The target is an ANTAR domain-containing protein from Mycobacteriales, and the sequence here may cover only one domain of it.

Target sequence: MDDTSDSRVDDSIPTEVLNGTDTEQAAEIVVDAAIRKTISPAALGRMLVEAGRSIEDENDLLTLLQRVAGIAHEAIDGADYTGITIDLGGLTYTAVHTDERTLRIDSEQYEVGDGPCLHAARTRTIVLLDSEKAMARWPSFVARAREEGVNSFLAAPLFTADQTLGSFNLYGRSFHAFDSLDAEILDLLTTAVSRAIGDFARFKSAQDTAESIQRVLQTRAPIEQAKGVLMAMRGIDADEAFDVLRIQSQQTNVPVRVLAVDFLDKVTGDGNGNGEKN

The binder is a helical minibinder of 92 residues.

Starting sequence: SEEVEKTIELLKEQIDNILEDPEKAVLKAFILILKFFALGPSRKDQRKVLRAMFKQGVKVVKERNMTDEELSIFLASLLNILIFFEDVMQAQ

Structure prediction before any mutation:
């Protein structure tokens, strides 16, 4: 969308200039106009304010994770799908994904309580599944991944100084999809995200870091988060997980969103602080 | 192309300058990104520039002795540049 706050007419080029009198000058005018048409001063100002913001409120954290998943997908050619596993306060779930098939892959390890995403998170190490020895370590995860067409996997841990948060996961359809540079790129990205989250937690409260992070994630996408947890806990797909919430909603006459929030509060162990509001 | 390589060189310079003046380096990077996309680069060239920024970030982190505060400032600034690049890429 173009913005014309102080120079709206600059996207037009006079006909006499375009009649071939000065092609180089006309090209410079067109380039300048294209830049101004692409991003107005007002839009640039808004983008700079948004880009300069730290994580200062709950609305920003999930958005940051979603944008970072997109960046990894673009920066790493072998990453056909991306996702973010949260492993925090005894709760494991997929908070962000670019493709639903990864939810089925992820749920395999959440049900067992072990897998490459959880291992990366808990040991704070990068996990690459690109050799038979590495893959033999999680045979049920690998079998499920192959059923979904995924043949390579790379995970990097998300953590602050005080808290394990989870892992950032890349899924490749090709064998040997990821190399050492890809792992370094993911490590840099996850380190930057982890420190941004740590700065948010220090801003809110050191004593309540895990609770604060969970609360923010839960209010932004509670139905999708509850589905992910149900998928992981019960080994069911996304539609089945939603049906669990929907049927309970119908039986109790409580909205699905409220049930999702209540469910997430109970499984994190801190739900008694927020139960009465939703 | 020569324009892609020039863009990469200039962006690397701004990433190198983050610790001297993070707000100025980020603003200059934003302008460079806007100029780059105004040229109508291919998706391949866009990904090449994005990866080059990541490579420079890795280099700075490995080669400079940064305090914990400096590292936080550097990574936050770099993340802002990368997010802006993605935003412009998606707006095309």
């Amino acid at each position: 969308m173009d913005d014309t706050s102080d120079s709206r007419v600059d996207d037009s080029i006079p006909t006499e200039v375009l009649n071939g009198t000065d092609t180089e000058q006309a090209a410079e005018i067109v380039v300048d106009a294209a830049i101004r048409k692409t991003i107005s001063p007002a839009a640039l100002g808004r983008m700079l304010v948004e880009a300069g913001r730290s994580i200062e409120d709950e609305n920003d954290l999930l958005t940051l994770l979603q944008r970072v998943a997109g960046i990894a997908h673009e920066a790493i050619d072998g990453a056909d799908y991306t996702g973010i596993t949260i492993d925090l306060g005894g709760l494991t779930y997929t908070a962000v994904h670019t493709d639903e098939r990864t939810l089925r892959i992820d749920s395999e390890q959440y049900e067992v309580g072990d897998g490459p995403c959880l291992h990366a998170a808990r040991t704070r190490t990068i996990v690459l599944l690109d050799s038979e020895k590495a893959m033999a370590r999680w045979p049920s995860f690998v079998a499920r991944a192959r059923e979904e067409g995924v043949n390579s996997f790379l995970a990097a841990p998300l953590f602050t100084a005080d808290q394990t948060l989870g892992s950032f996961n890349l899924y490749g359809r090709s064998f040997h999809a990821f190399d050492s540079l890809d792992a370094e790129i993911l490590d840099l990205l996850t380190t930057a995200v982890s420190r941004a989250i740590g700065d948010f937690a220090r801003f809110k409260s050191a004593q309540d870091t895990a609770e604060s992070i969970q609360r923010v994630l839960q209010t932004r996408a509670p139905i999708e988060q509850a589905k992910g947890v149900l998928m992981a806990m019960r080994g069911i797909d996304a539609d089945e997980a939603f049906d669990v919430l929907r049927i309970q909603s119908q039986q109790t006459n409580v909205p699905v969103r409220v049930l999702a929030v209540d469910f997430l509060d109970k499984v994190t162990g801190d739900g008694n602080g927020n139960g009465e509001k939703n | 192309s020569e324009e892609v390589e020039k863009t990469i060189e200039l962006l690397k310079e701004q990433i190198d300058n983050i610790l001297e003046d993070p707000e100025k380096a980020v603003l200059k990077a934003f302008i460079l990104i806007l100029k780059f996309f105004a040229l109508g680069p291919s998706r391949k060239d866009q990904r090449k520039v994005l990866r080059a920024m990541f490579k420079q970030g890795v280099k700075v982190v490995k080669e400079r002795n940064m305090t914990d505060e400096e590292l936080s400032i550097f990574l936050a600034s770099l993340l802002n540049i990368l997010i802006f690049f993605e935003d412009v890429m998606q707006a095309q």

The site on the target is mostly helical. It offers nonpolar side chains, including Ile71, Ala75, Ile185, Leu188 and Leu189, alongside charged ones such as Arg67, Glu74, Asp77 and Arg195. The binder meets them mainly with helices 3 and 4.

Each variant is compared with the parent sequence, meaning the best design so far. All structures and affinity outcomes here are predictions, with no measurements behind them.

## Variant 1: Phe54→Leu

What happens when Phe54→Leu replaces an aromatic ring on binder helix 3 with a smaller aliphatic side chain?

Result: Predicted affinity rises sharply, and this becomes the parent sequence. Phenylalanine lies against target Ile71, Ala75, Ile185 and Leu189, while leucine keeps only Ile185 and Leu189. Elsewhere, binder Val58, Val61 and Phe84 gain contact with target Ile185, Leu188 and Ala51, respectively. The smaller residue may let the surrounding helices settle more snugly.

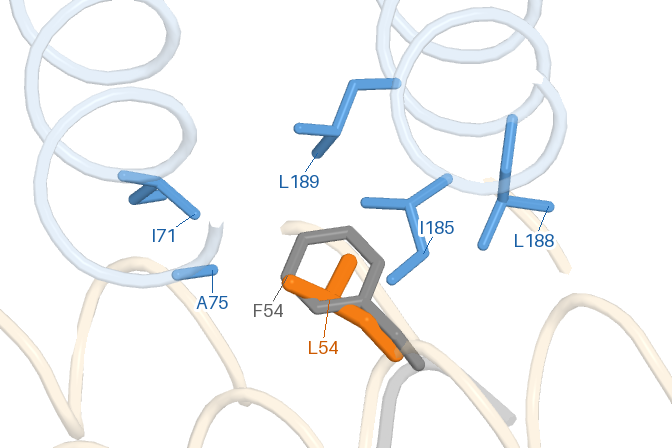
Phe54→Leu, with the old side chain gray, the new one orange, and target residues including Ile185 and Leu189 blue. Here and below, any dashes link polar atoms that lie close in one sampled model; the discussion ignores those that don't recur across predictions.

## Variant 2: Met89→Lys

How does the binder fare with Met89→Lys, which adds a positive charge late in helix 4?

Result: Predicted affinity falls, so methionine stays. Its packing against target Glu74 gives way to a salt bridge, but the binder shifts. Binder Arg47 loses its own bridge to Glu74, and the contacts just gained by Val61 and Phe84 disappear. The new charge pair seems to cost more than it provides.

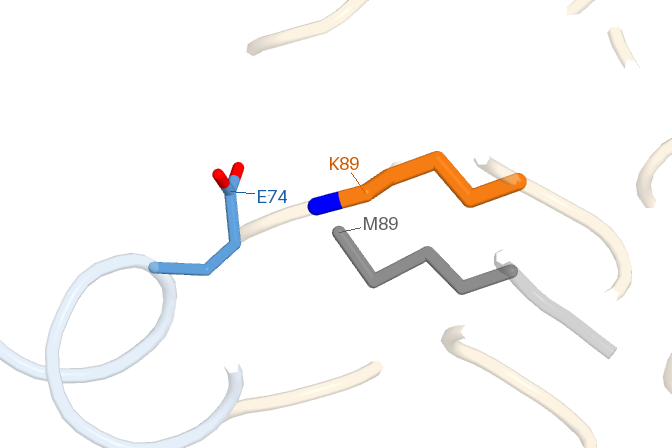
Met89→Lys beside target Glu74.

## Variant 3: Leu75→Ile

Does Leu75→Ile, a swap between isomers on binder helix 4, matter?

Result: The change decreases predicted affinity and is dropped. Leucine touches target Thr191, Ala192 and Arg195, whereas isoleucine reaches only Ala192. Binder Val61 and Leu78 also lose target Leu188. Branching closer to the backbone probably gives the wrong shape for covering this stretch of helix.

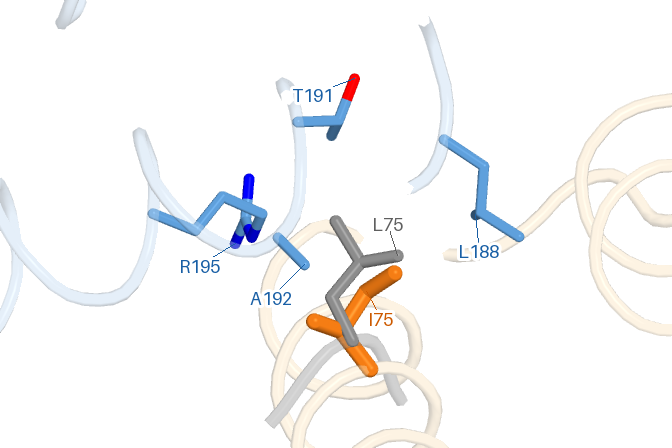
Leu75→Ile with target Leu188, Thr191, Ala192 and Arg195.

## Variant 4: Glu86→Tyr

What comes of Glu86→Tyr, which trades an acid on binder helix 4 for an aromatic ring?

Result: Predicted affinity increases, and Tyr86 joins Leu54 in the parent sequence. Glutamate rests only on target Ile71, while tyrosine spreads across Arg67, Gly70, Ile71 and Glu74, although binder Val61 loses target Leu188. Lacking a side chain, Gly70 plausibly leaves room for a ring. Removing a negative charge near Glu74 may also help.

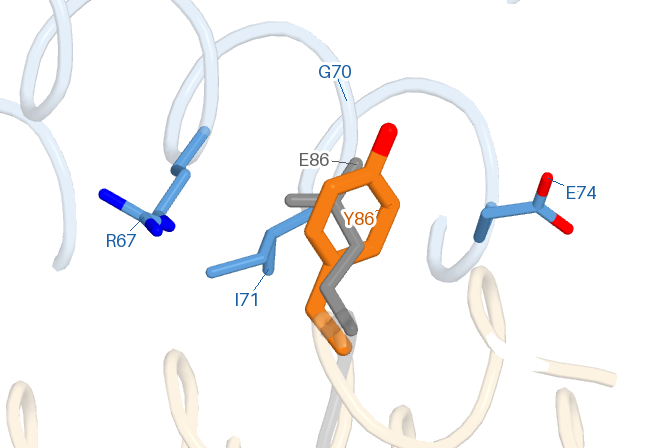
Glu86→Tyr with target Arg67, Gly70, Ile71 and Glu74.

## Variant 5: Leu75→His

What does a polar ring do on binder helix 4, through Leu75→His?

Result: Predicted affinity holds about level, and leucine stays. In the current parent sequence, leucine contacts target Leu188, Thr191 and Ala192, and histidine exchanges Leu188 for Arg195. Binder Leu71 loses target Arg195, while binder Val88 gains target Met47. Unlike isoleucine, histidine still reaches Thr191, suggesting that shape matters more here than being strictly nonpolar.

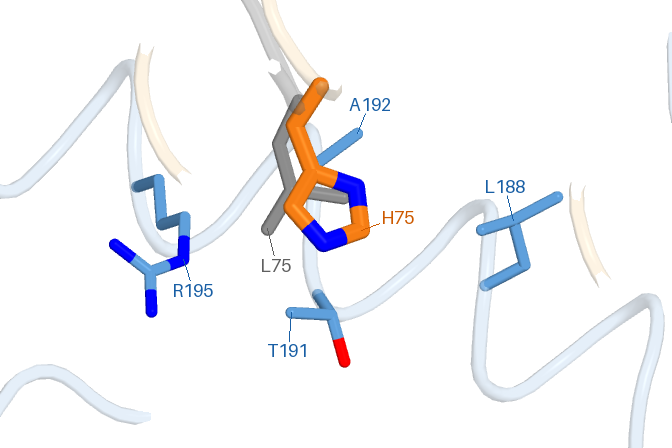
Leu75→His with target Leu188, Thr191, Ala192 and Arg195.

## Variant 6: Phe84→Tyr

Does the hydroxyl that Phe84→Tyr adds to binder helix 4 make a difference?

Result: There is little movement in predicted affinity, so phenylalanine remains. The ring keeps target Met47 but loses Leu44, while binder Leu34 picks up target Ile39. The loss and gain may offset each other.

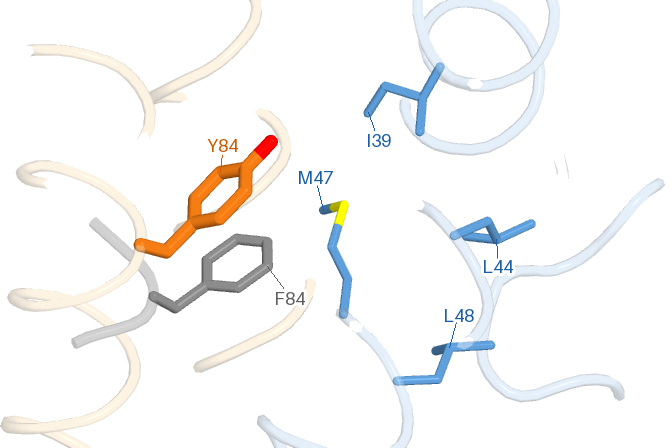
Phe84→Tyr near target Ile39, Leu44 and Met47.

## Variant 7: Asn80→Lys

What follows when Asn80→Lys puts a longer, charged side chain on binder helix 4?

Result: Predicted affinity is about the same, and the change is set aside. Asparagine only grazes target Glu50, Ala51 and Gly52, and lysine similarly skims Ala51, Gly52 and Arg53. Neither appears engaged enough to contribute much.

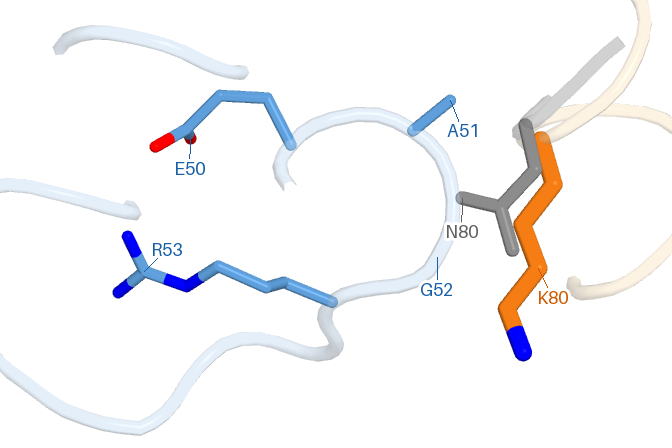
Asn80→Lys near target Glu50, Ala51, Gly52 and Arg53.

## Variant 8: Leu54→Ser

How does a still smaller, polar residue do on binder helix 3, with Leu54→Ser?

Result: With serine, predicted affinity falls, and leucine is retained. Contact with target Ile185 survives, but Leu189 is lost, and binder Arg47 no longer leans on target Glu74. Serine is probably too short and polar for this hydrophobic patch.

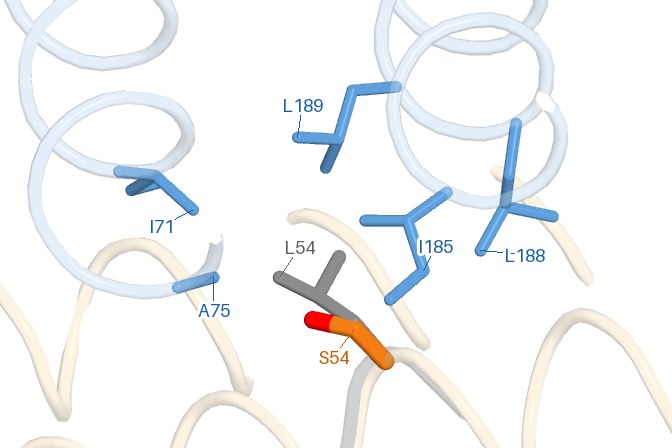
Leu54→Ser among target Ile71, Ala75, Ile185 and Leu189.

## Variant 9: Leu54→Tyr

And what of Leu54→Tyr, a large ring at the same binder position?

Result: Predicted affinity falls steeply, so leucine again stays. Leucine nestles against target Ile185 and Leu189, but the tyrosine variant cannot be placed reliably, leaving no contacts to interpret. Since phenylalanine also trails leucine, crowding is a reasonable guess, perhaps compounded by burying a hydroxyl.

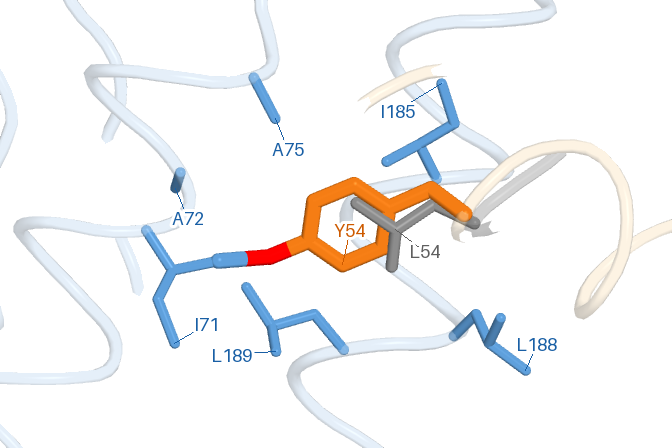
Leu54→Tyr with target residues including Ile71, Ala72, Ile185 and Leu189.

## Variant 10: Arg47→Lys

Does the kind of positive charge on binder helix 3 matter in Arg47→Lys?

Result: The swap leaves predicted affinity roughly unchanged and is not kept. Arginine forms salt bridges with target Glu74 and Asp77, and also lies along Glu74 and hydrogen-bonds to its backbone. Lysine retains only the packing and salt bridge with Glu74, which may be the part that counts.

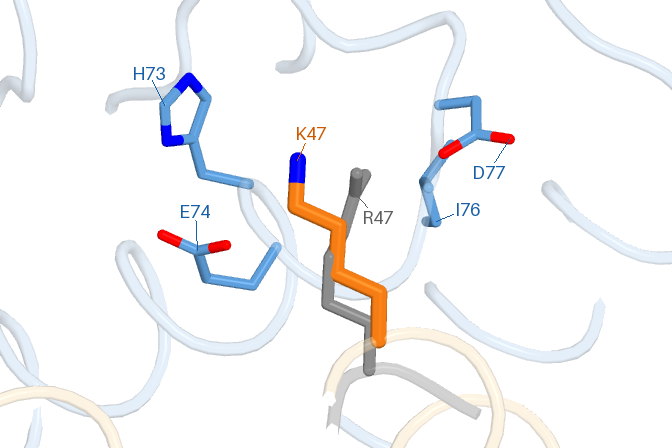
Arg47→Lys near target Glu74 and Asp77.

## Variant 11: Gln92→Asn

What is the effect of shortening the binder's C-terminal residue with Gln92→Asn?

Result: Predicted affinity hardly moves, and glutamine stays. It merely brushes target Thr38, and asparagine finds no consistent partner, so there is probably little to lose.

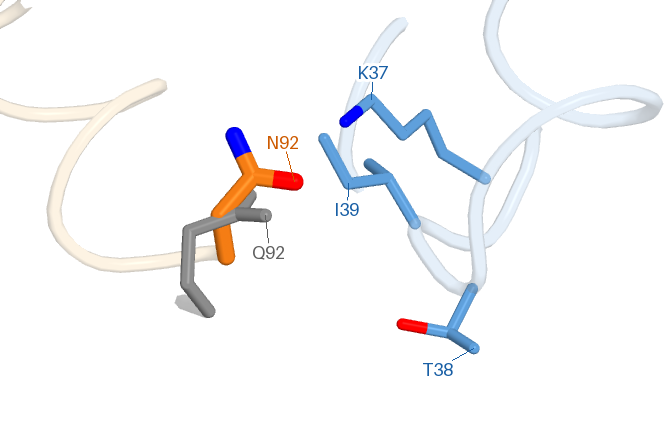
Gln92→Asn near target Lys37, Thr38 and Ile39.

## Variant 12: Tyr86→Trp

How does the larger ring of Tyr86→Trp fare on binder helix 4?

Result: Predicted affinity stays similar, so tyrosine carries on. Both rings cover target Arg67, Gly70, Ile71 and Glu74, though with tryptophan binder Arg47 loses its packing against Glu74. Tyrosine may already cover the useful surface.

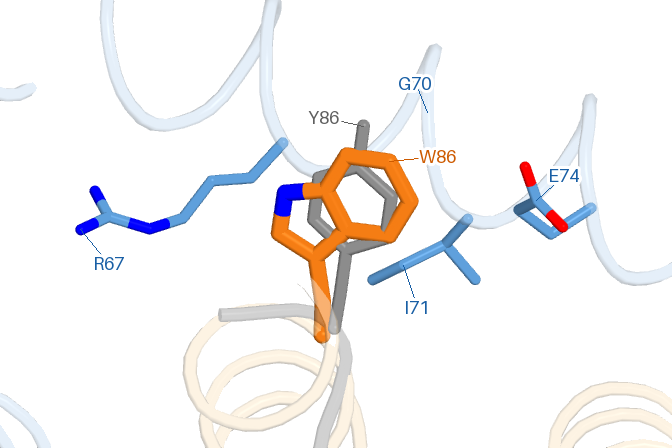
Tyr86→Trp with target Arg67, Gly70, Ile71 and Glu74.

## Variant 13: Ser72→Thr

What does the extra methyl group of Ser72→Thr do on binder helix 4?

Result: No clear difference in predicted affinity emerges, and serine remains. Both residues hydrogen-bond to target Arg195, and the methyl adds no evident contact.

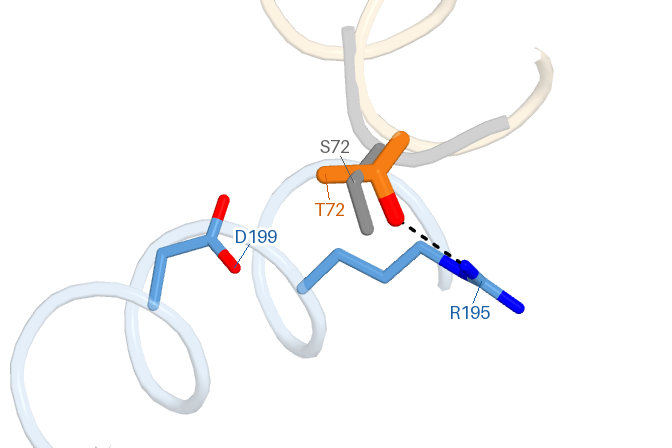
Ser72→Thr near target Arg195 and Asp199.

## Variant 14: Asp68→Glu

Does lengthening an acid on binder helix 4, with Asp68→Glu, alter anything?

Result: Predicted affinity is essentially steady, and aspartate is kept. Either acid makes a salt bridge and a backbone hydrogen bond with target Arg195, whose flexible side chain can probably accommodate both lengths.

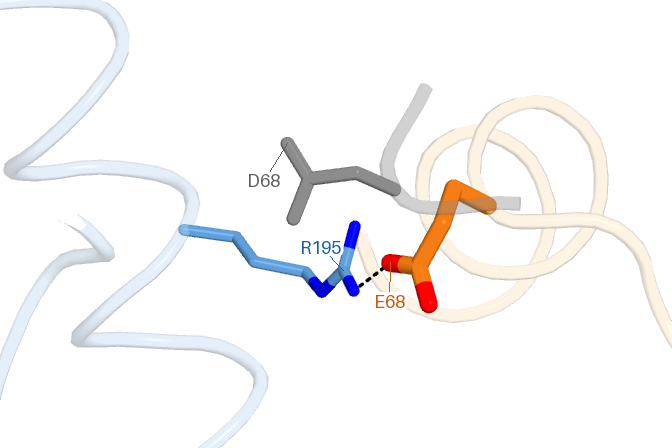
Asp68→Glu beside target Arg195.

## What the target wants

The best design overall is variant 4, carrying Phe54→Leu + Glu86→Tyr. Its predicted affinity is far above that of the start, and its interface is modelled with confidence.

Final sequence: SEEVEKTIELLKEQIDNILEDPEKAVLKAFILILKFFALGPSRKDQRKVLRAMLKQGVKVVKERNMTDEELSIFLASLLNILIFFYDVMQAQ

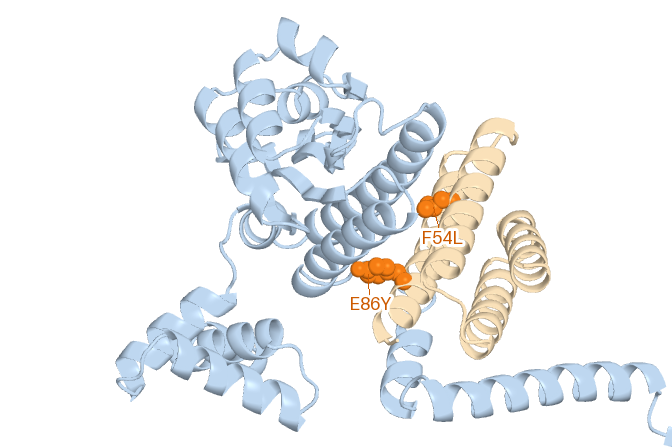
The final complex, with the target pale blue, the binder pale orange, and binder Leu54 and Tyr86 as orange spheres.

The predictions favor a medium-sized aliphatic residue at binder position 54, with leucine against target Ile185 and Leu189. At position 86 they favor an aromatic ring, tyrosine or tryptophan, over target Gly70 and its neighbors. At position 75, leucine and histidine both serve, each reaching target Thr191 and Ala192.

Polar contacts surround this modelled core. Binder position 47 offers arginine or lysine to target Glu74, while an acid at 68 and a hydroxyl at 72 meet target Arg195. Binder Arg51, Lys62 and Asp87 pair with target Asp182, Glu184 and Arg67, respectively, though no variant tests them. The changes tried at binder positions 80, 84 and 92 matter little.

The predictions disfavor phenylalanine, tyrosine or serine at binder position 54, isoleucine at 75, and lysine at 89, where a new salt bridge comes with a shifted binder and lost contacts elsewhere.